# Tuning a nanobody against a Symploca phosphodiesterase

The target is a glycerophosphodiester phosphodiesterase from an unclassified Symploca. The site is built mostly from its loops and mixes aromatic residues (W89, F90, W211) with charged ones (R18, R65, E215, E218).

Target sequence: MNIAQLYKNQAIQLTAHRGSSMNAPENTMSAINLAIQEQADYVEIDVQQTKDSKLVVLHDSNLQRVAGIDQNIWELDYEELHQLDVGSWFDTKFAQERVPCLEEVIEAVKGKIKLNIELKLNSHEQELAPQVVKLVGEQKIVEQCVISSADYHTLLKVKALNPQLATGLIMPTAMAQVDELKVDFYSVQSLVATTDFINQAHALGREVHVWTINELTEMETFLNRRVDNIITDTPETLRGLLRLSHILH

Starting nanobody: QLQLVESGGGLVQPGGSLRLSCAASGFTFSVYAMAWVRQPHGKGLEYIATIHPKSGHAWYSDSVKGRFTISRDNAKNTLYLQMNSLKPEDTAMYYCARLLDPGDLEDISYKGQGTQVTVSS

Co-folded model of the target and the binder:
């Protein structure tokens, strides 16, 4: 089955990992807006809490990698965090980038692109899952987003708080007895996403999202394996592949 | 098949320098973030430096900042680590790693066999 036929027969989804993170600094409004421009189906973001319980978009619990400051997220109030430059590590033209709050991301994506919200746990949470579920409900984007986490118990809490929210378990390595997990999808590292695993998930009525896939050959491999969603740092590359195969047919 | 092959380790005196190399094959090197991680004897992995595939911007842990320099040559599929002003605390097995999810060591998609660096009188 060629790429054009796969596109016609299955609505493959494309997720921008921390936004369009190959071309803009991860988890910033620039990366998120670029993902919308590049026509990703989802943007994936990492959500944590500040000391004063503000929901913010940031992957690491420590700010050294993206801001050059050896401080942990639970040690800063939002106002202090918002003063930090989180773009210059990527390229100085992004020096104006700040850590977004979740509310501002939701406003930017509402009606434009789906949102994959990863709940990042660091043992300092202040009702992280309940606050995210509440905000998503109040902003009326439940059908436009999914919740992911590496922590299964957190996903059970999300589902108990709102059964209409789709949830996904992040799996860096293979697990036994995945059929016993009460989730809507598996978000798996590329080595886990074998044809057998994908067939098993589909037999259970569950999706497979594979991460992180940045090269064309791997994209074609996972399209041929009929994965449901490809999570990539370079959504432009995958969208270009899909458009090219559509044009050339 | 995916391979990462480290070289350039050895025995060096405190204050000395070494240059590590990592030859990558079996994947498109230019589109993945790469890292050097190290494992001191009997301890866990320590993330020491990363480099972005497109921007080329490097990031360093505090323990090595100002002394170590990560670089990459995408045309040669090679990652480098220049280590200057070496200290006994730098003694470790050094690994080259391909990153799928930068910021989490457990999400390293592949790591080489390593090259030993020993800093001692």
């Amino acid at each position: 089955m060629n790429i054009a036929q796969l596109y016609k027969n299955q609505a493959i989804q494309l997720t921008a990992h921390r936004g369009s993170s190959m071309n803009a600094p991860e988890n910033t409004m620039s990366a998120i807006n670029l993902a919308i421009q590049e026509q990703a189906d989802y943007v994936e973001i990492d959500v944590q809490q500040t000391k004063d319980s503000k929901l913010v978009v940031l992957h690491d619990s420590n700010l050294q990698r993206v801001a050059g400051i050896d401080q942990n997220i639970w040690e800063l109030d939002y106002e202090e965090l918002h003063q930090l430059d989180v773009g210059s590590w990527f390229d100085t033209k992004f020096a104006q980038e700040r850590v977004p709050c979740l509310e501002e991301v939701i406003e930017a994506v509402k009606g434009k692109i789906k949102l994959n919200i990863e709940l990042k746990l660091n043992s300092h949470e202040q009702e992280l899952a309940p606050q995210v579920v509440k905000l998503v409900g109040e902003q009326k984007i439940v059908e436009q987003c999914v919740i992911s986490s590496a922590d299964y118990h957190t996903l059970l809490k999300v589902k108990a708080l709102n059964p209409q929210l789709a949830t996904g378990l992040i799996m860096p390595t293979a697990m036994a007895q995945v059929d016993e997990l009460k989730v809507d999808f598996y978000s798996v590292q590329s080595l886990v996403a074998t044809t057998d695993f994908i067939n098993q998930a589909h037999a259970l009525g569950r999706e497979v999202h594979v991460w992180t896939i940045n090269e064309l050959t791997e994209m074609e491999t996972f399209l041929n394996r009929r994965v449901d969603n490809i999570i990539t740092d370079t959504p432009e590359t995958l969208r270009g592949l899909l458009r090219l195969s559509h044009i050339l047919h | 098949q995916l391979q990462l092959v480290e070289s350039g380790g050895g025995l060096v005196q405190p204050g000395g320098s070494l240059r590590l190399s990592c030859a990558a094959s079996g994947f498109t090197f230019s589109v993945y973030a790469m890292a050097w991680v190290r494992q001191p004897h009997g301890k866990g992995l320590e993330y020491i430096a990363t480099i972005h595939p497109k921007s080329g911007h490097a990031w360093y842990s505090d323990s090595v900042k100002g002394r170590f320099t990560i670089s990459r040559d995408n045309a040669k599929n090679t990652l480098y680590l220049q280590m200057n002003s070496l200290k006994p605390e730098d003694t470790a097995m050094y690994y080259c790693a391909r990153l799928l999810d930068p910021g989490d060591l457990e999400d390293i998609s592949y790591k080489g066999q390593g090259t030993q660096v020993t800093v001692s009188s």

All structures and binding changes here are computed predictions, not measurements. Numbering runs sequentially along each chain, without an antibody scheme. Mutations are always in the nanobody, and each round starts from the baseline, the best design so far.

## W59M

In the starting nanobody, W59 rests against target R65. What happens when methionine replaces it?

The variant is predicted to bind better and becomes the baseline. M59 touches both Q64 and R65 of the target, although nanobody D104 loses its bonds to target H59 and K120. A slender, flexible chain may fit here better than a broad ring.

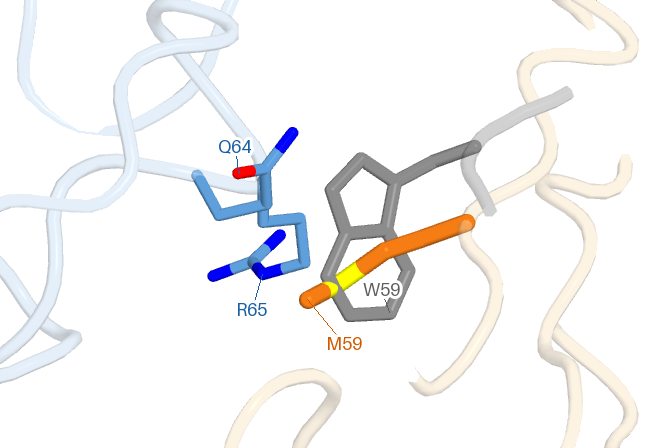
W59M beside target Q64 and R65, with the old side chain gray, the new one orange and target residues blue. These views use one predicted model apiece and draw its polar contacts as dashes; only those that persist from model to model count as bonds in the text.

## M59L

M59 lies against target Q64 and R65. How does leucine, similar in size, compare?

Predicted binding is far worse, so M59 stays. No reliable bound arrangement emerges. Leucine branches where methionine does not, which suggests that shape matters beyond hydrophobicity.

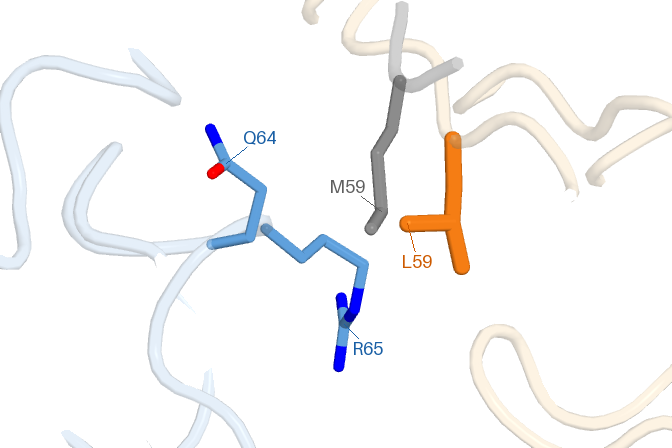
M59L near target Q64 and R65.

## P102A

The backbone of P102 hydrogen-bonds to target R18 and R65. What does alanine do here?

It is predicted to bind far worse, with no dependable placement, and is set aside. In this baseline, proline's rigidity may help hold the loop in shape.

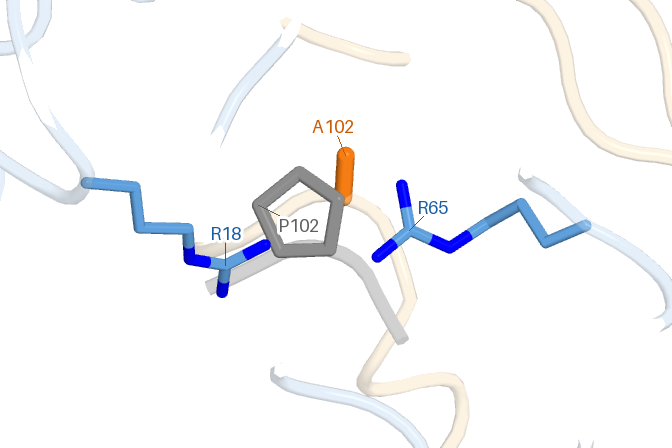
P102A with target R18 and R65.

## M59W + S109D

M59 contacts target Q64 and R65, while S109 only grazes target Q189 and L191. How do tryptophan and aspartate fare in their places?

The pair is predicted to bind far worse and is dropped. W59 touches target R65 but not Q64, and D109 settles against target Q189. Undoing W59M probably explains part of the loss, and the added charge may contribute.

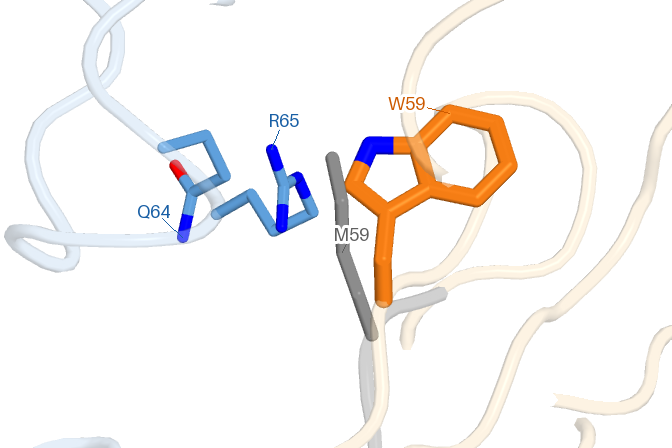
M59W beside target Q64 and R65.

## Y32N + K54E

Y32 leans on target N214 and hydrogen-bonds to its backbone and to target E218. K54 touches target M22 and hydrogen-bonds to target N23. What follows from shrinking the first and reversing the second's charge?

Modelled binding is far worse, and the baseline stands. The complex is too uncertain to read. Asparagine may fall short of tyrosine's partners, but either mutation could be responsible.

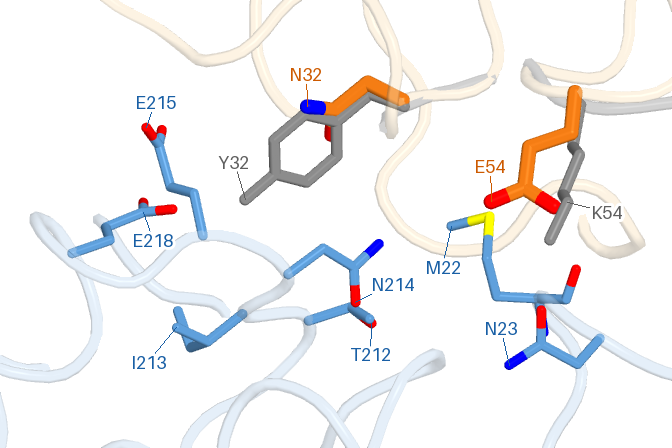
Y32N + K54E laid onto the earlier design's pose, near target M22, N23, N214 and E218.

## K54V + S109L

K54 meets target M22 and N23, and S109 skims target Q189 and L191. What if both become hydrophobic?

This variant is predicted to bind far worse, cannot be placed reliably, and is discarded. Valine cannot make lysine's side-chain hydrogen bonds, though its effect is inseparable from leucine's.

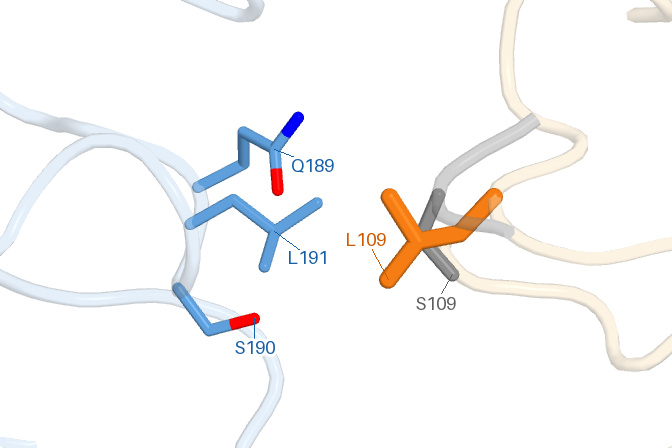
S109L near target Q189, S190 and L191.

## G103F

G103 makes only glancing contact with target H59, D60 and R65. What does adding a phenyl ring do?

The prediction is far worse binding, with no trustworthy arrangement, so glycine remains. The loop may need its small size or backbone freedom.

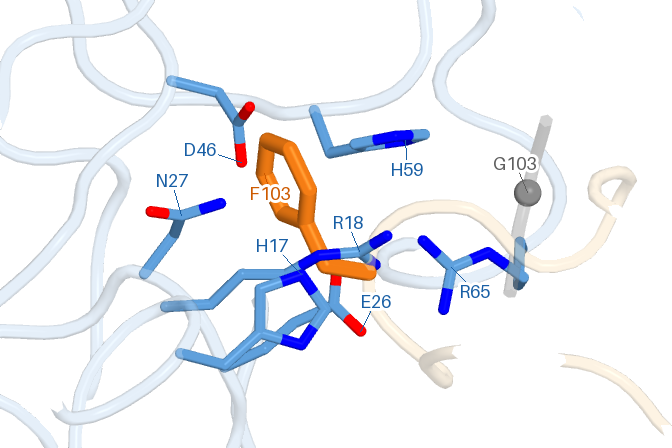
G103F laid onto the earlier design's pose, among target H17, R18, H59 and R65.

## K54W + L100Q

K54 contacts target M22 and N23. L100 sits against target Q189, W211 and T212, with a backbone hydrogen bond to the last. How do tryptophan and glutamine compare?

Together they are predicted to bind far worse, and neither is kept. With no credible complex to inspect, bulk at 54 and polarity at 100 are both possible causes.

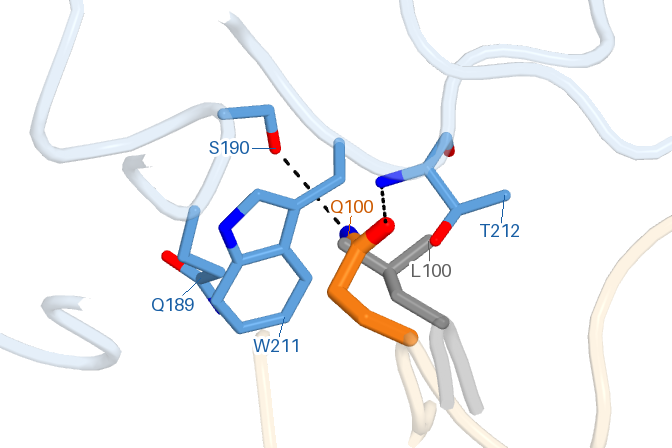
L100Q beside target Q189, W211 and T212.

## H57R

H57 rests on target W89. What comes of a longer, positively charged arginine?

Binding is predicted to be far worse, so H57 stays. R57 keeps that contact and hydrogen-bonds to the backbones of target Q64 and R65, while nanobody I108 gains a backbone bond to target Q189. However, nanobody K54 leaves target M22, and nanobody P102 loses its bond to target R65. The new bonds may come at the cost of the wider fit.

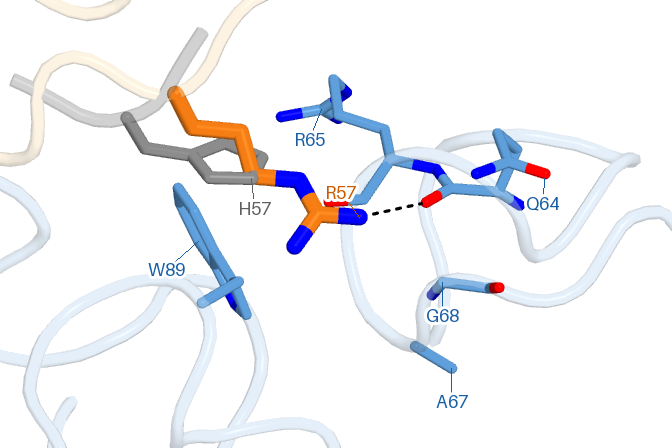
H57R with target Q64, R65 and W89.

## L100V + P102A

L100 lies against target Q189, W211 and T212, and P102 bonds through its backbone to target R18 and R65. What happens when both shrink?

The pair is predicted to bind better and becomes the baseline. V100 keeps target Q189 and W211, and A102 keeps the bond to target R18. Nanobody D101 gains a hydrogen bond to target T212 but nears the like-charged target D233. Nanobody Y32 gains a bond to target E215, while it and V31 lose theirs to target N214.

P102A alone is strongly unfavorable, so its effect depends on position 100. Perhaps the two mutations let the loop settle differently.

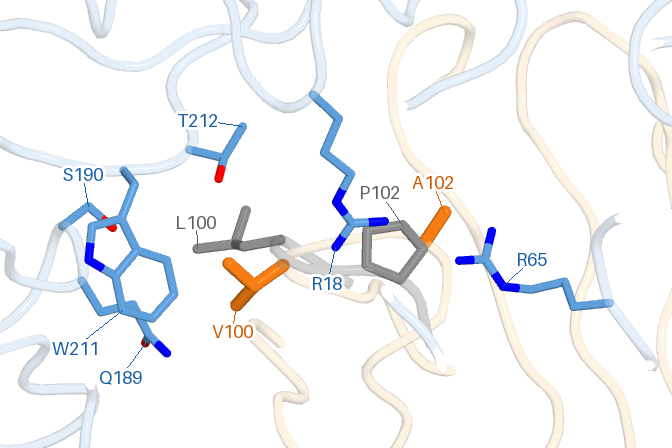
L100V + P102A among target R18, R65, Q189, W211 and T212.

## D107L

D107 barely reaches target P172, Q189 and W211. What does exchanging its charge for leucine do?

Predicted binding is better, and L107 joins the baseline. It nestles against target W211, whose ring probably suits a hydrocarbon better than a carboxylate.

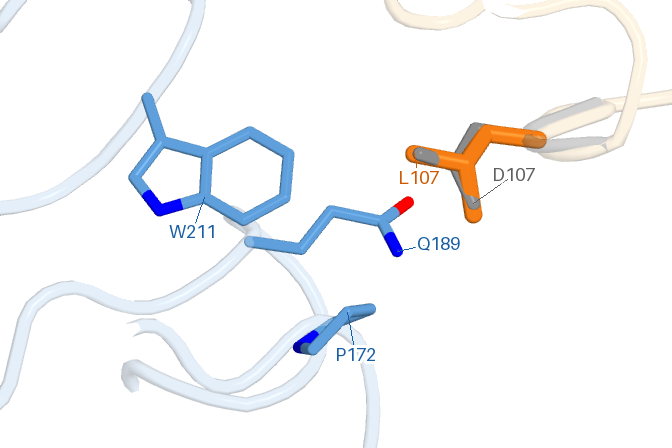
D107L near target P172, Q189 and W211.

## D101T

D101 touches target H17, hydrogen-bonds to target T212 and sits near target D233. How does neutral threonine compare?

It is predicted to bind about equally well, so D101 stays. T101 preserves both contacts without the like-charge pairing, suggesting that charge has little net effect here.

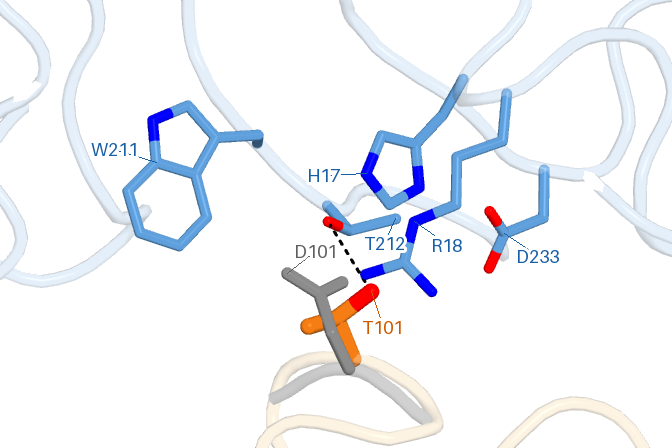
D101T with target H17, T212 and D233.

## H52D

H52 presses against target W89 and F90. What does aspartate do in its place?

The variant is predicted to bind far worse and is not kept. Its placement is uncertain, but a small charged group is plausibly a poor partner for two aromatic rings.

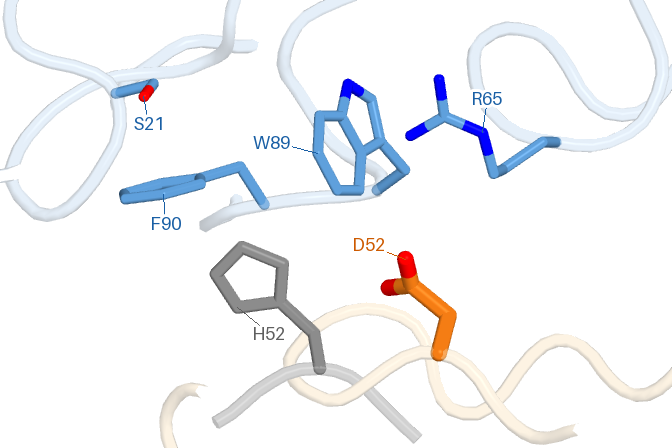
H52D beside target W89 and F90.

## V100P

V100 contacts target Q189 and W211. What if proline stiffens this position?

Modelled binding is worse, and valine remains. P100 keeps both contacts and adds a backbone bond to target T212. Nanobody Y32 regains target N214, and nanobody R98 forms a salt bridge with target E218. Meanwhile, nanobody D101 loses target H17 and T212, which may outweigh those gains.

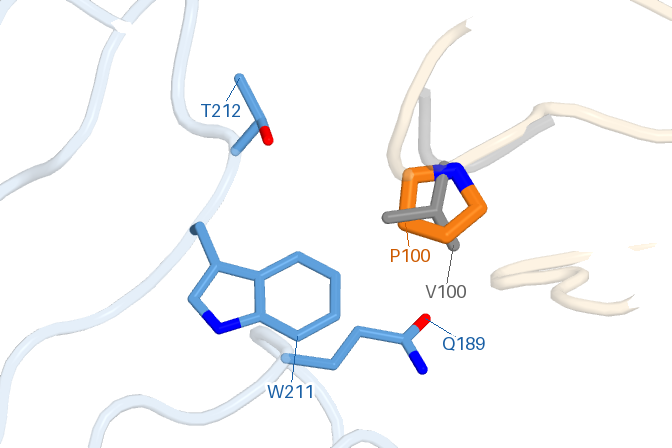
V100P near target Q189, W211 and T212.

## G103Y

G103 lightly brushes target H59, D60 and R65. How does tyrosine fare in the current loop?

It is predicted to bind far worse, leaving the baseline unchanged. Y103 and nanobody H57 lean on target R65, while nanobody D101 trades target H17 and T212 for a salt bridge with target R18. The ring appears to displace the loop.

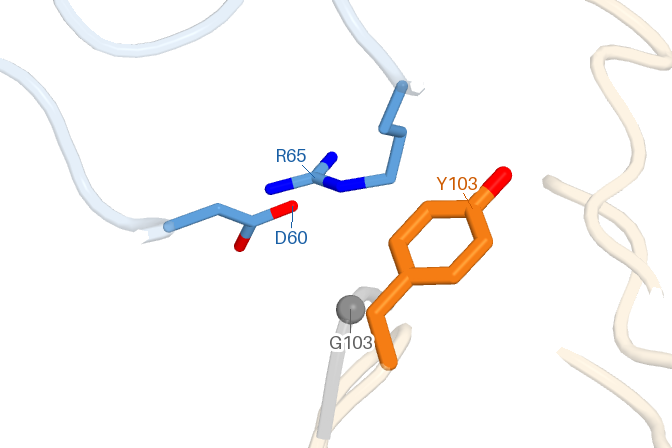
G103Y with target D60 and R65.

## A102P + L107A

A102 makes a backbone bond to target R18, and L107 rests on target W211. What follows from restoring proline and trimming leucine?

The pair is predicted to bind worse and is dropped. P102 retains the bond, but A107 has no consistent target contact. Lost packing is a likely cause, though proline may share the responsibility.

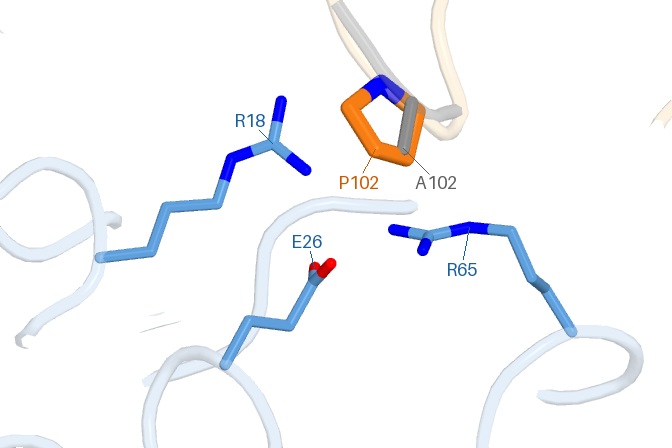
A102P near target R18, E26 and R65.

## W59M + L100V + P102A + D107L

The best design of the series carries these four mutations. It is predicted to bind far better than the start, with a confidently modelled interface.

Final nanobody: QLQLVESGGGLVQPGGSLRLSCAASGFTFSVYAMAWVRQPHGKGLEYIATIHPKSGHAMYSDSVKGRFTISRDNAKNTLYLQMNSLKPEDTAMYYCARLVDAGDLELISYKGQGTQVTVSS

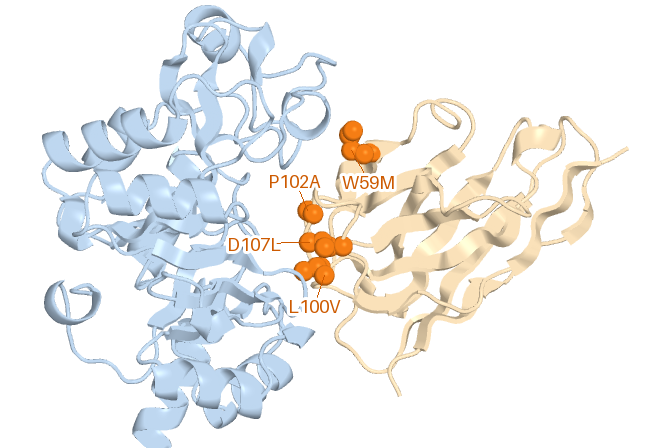
The whole final complex, with the target pale blue, the nanobody pale orange and side chains that differ from the start as orange spheres.

The predictions favor flexible methionine at nanobody position 59, against target Q64 and R65, and hydrophobic V100 and L107 against target W211. Alanine at 102 is favored alongside V100, but not L100. Position 101 accepts aspartate or threonine, both small polar residues that reach target H17 and T212.

Around these, the favored design keeps H52 and H57 on the target's W89 and F90 patch, Y32 at target E215 and E218, and K54 on target M22. The evidence for Y32 and K54 is weaker because they change only in paired mutations.

The predictions argue against leucine or tryptophan at 59, aspartate at 52, arginine at 57, proline at 100, and aromatic rings in place of G103. They favor preserving the fit of the whole interface over adding bonds at one spot.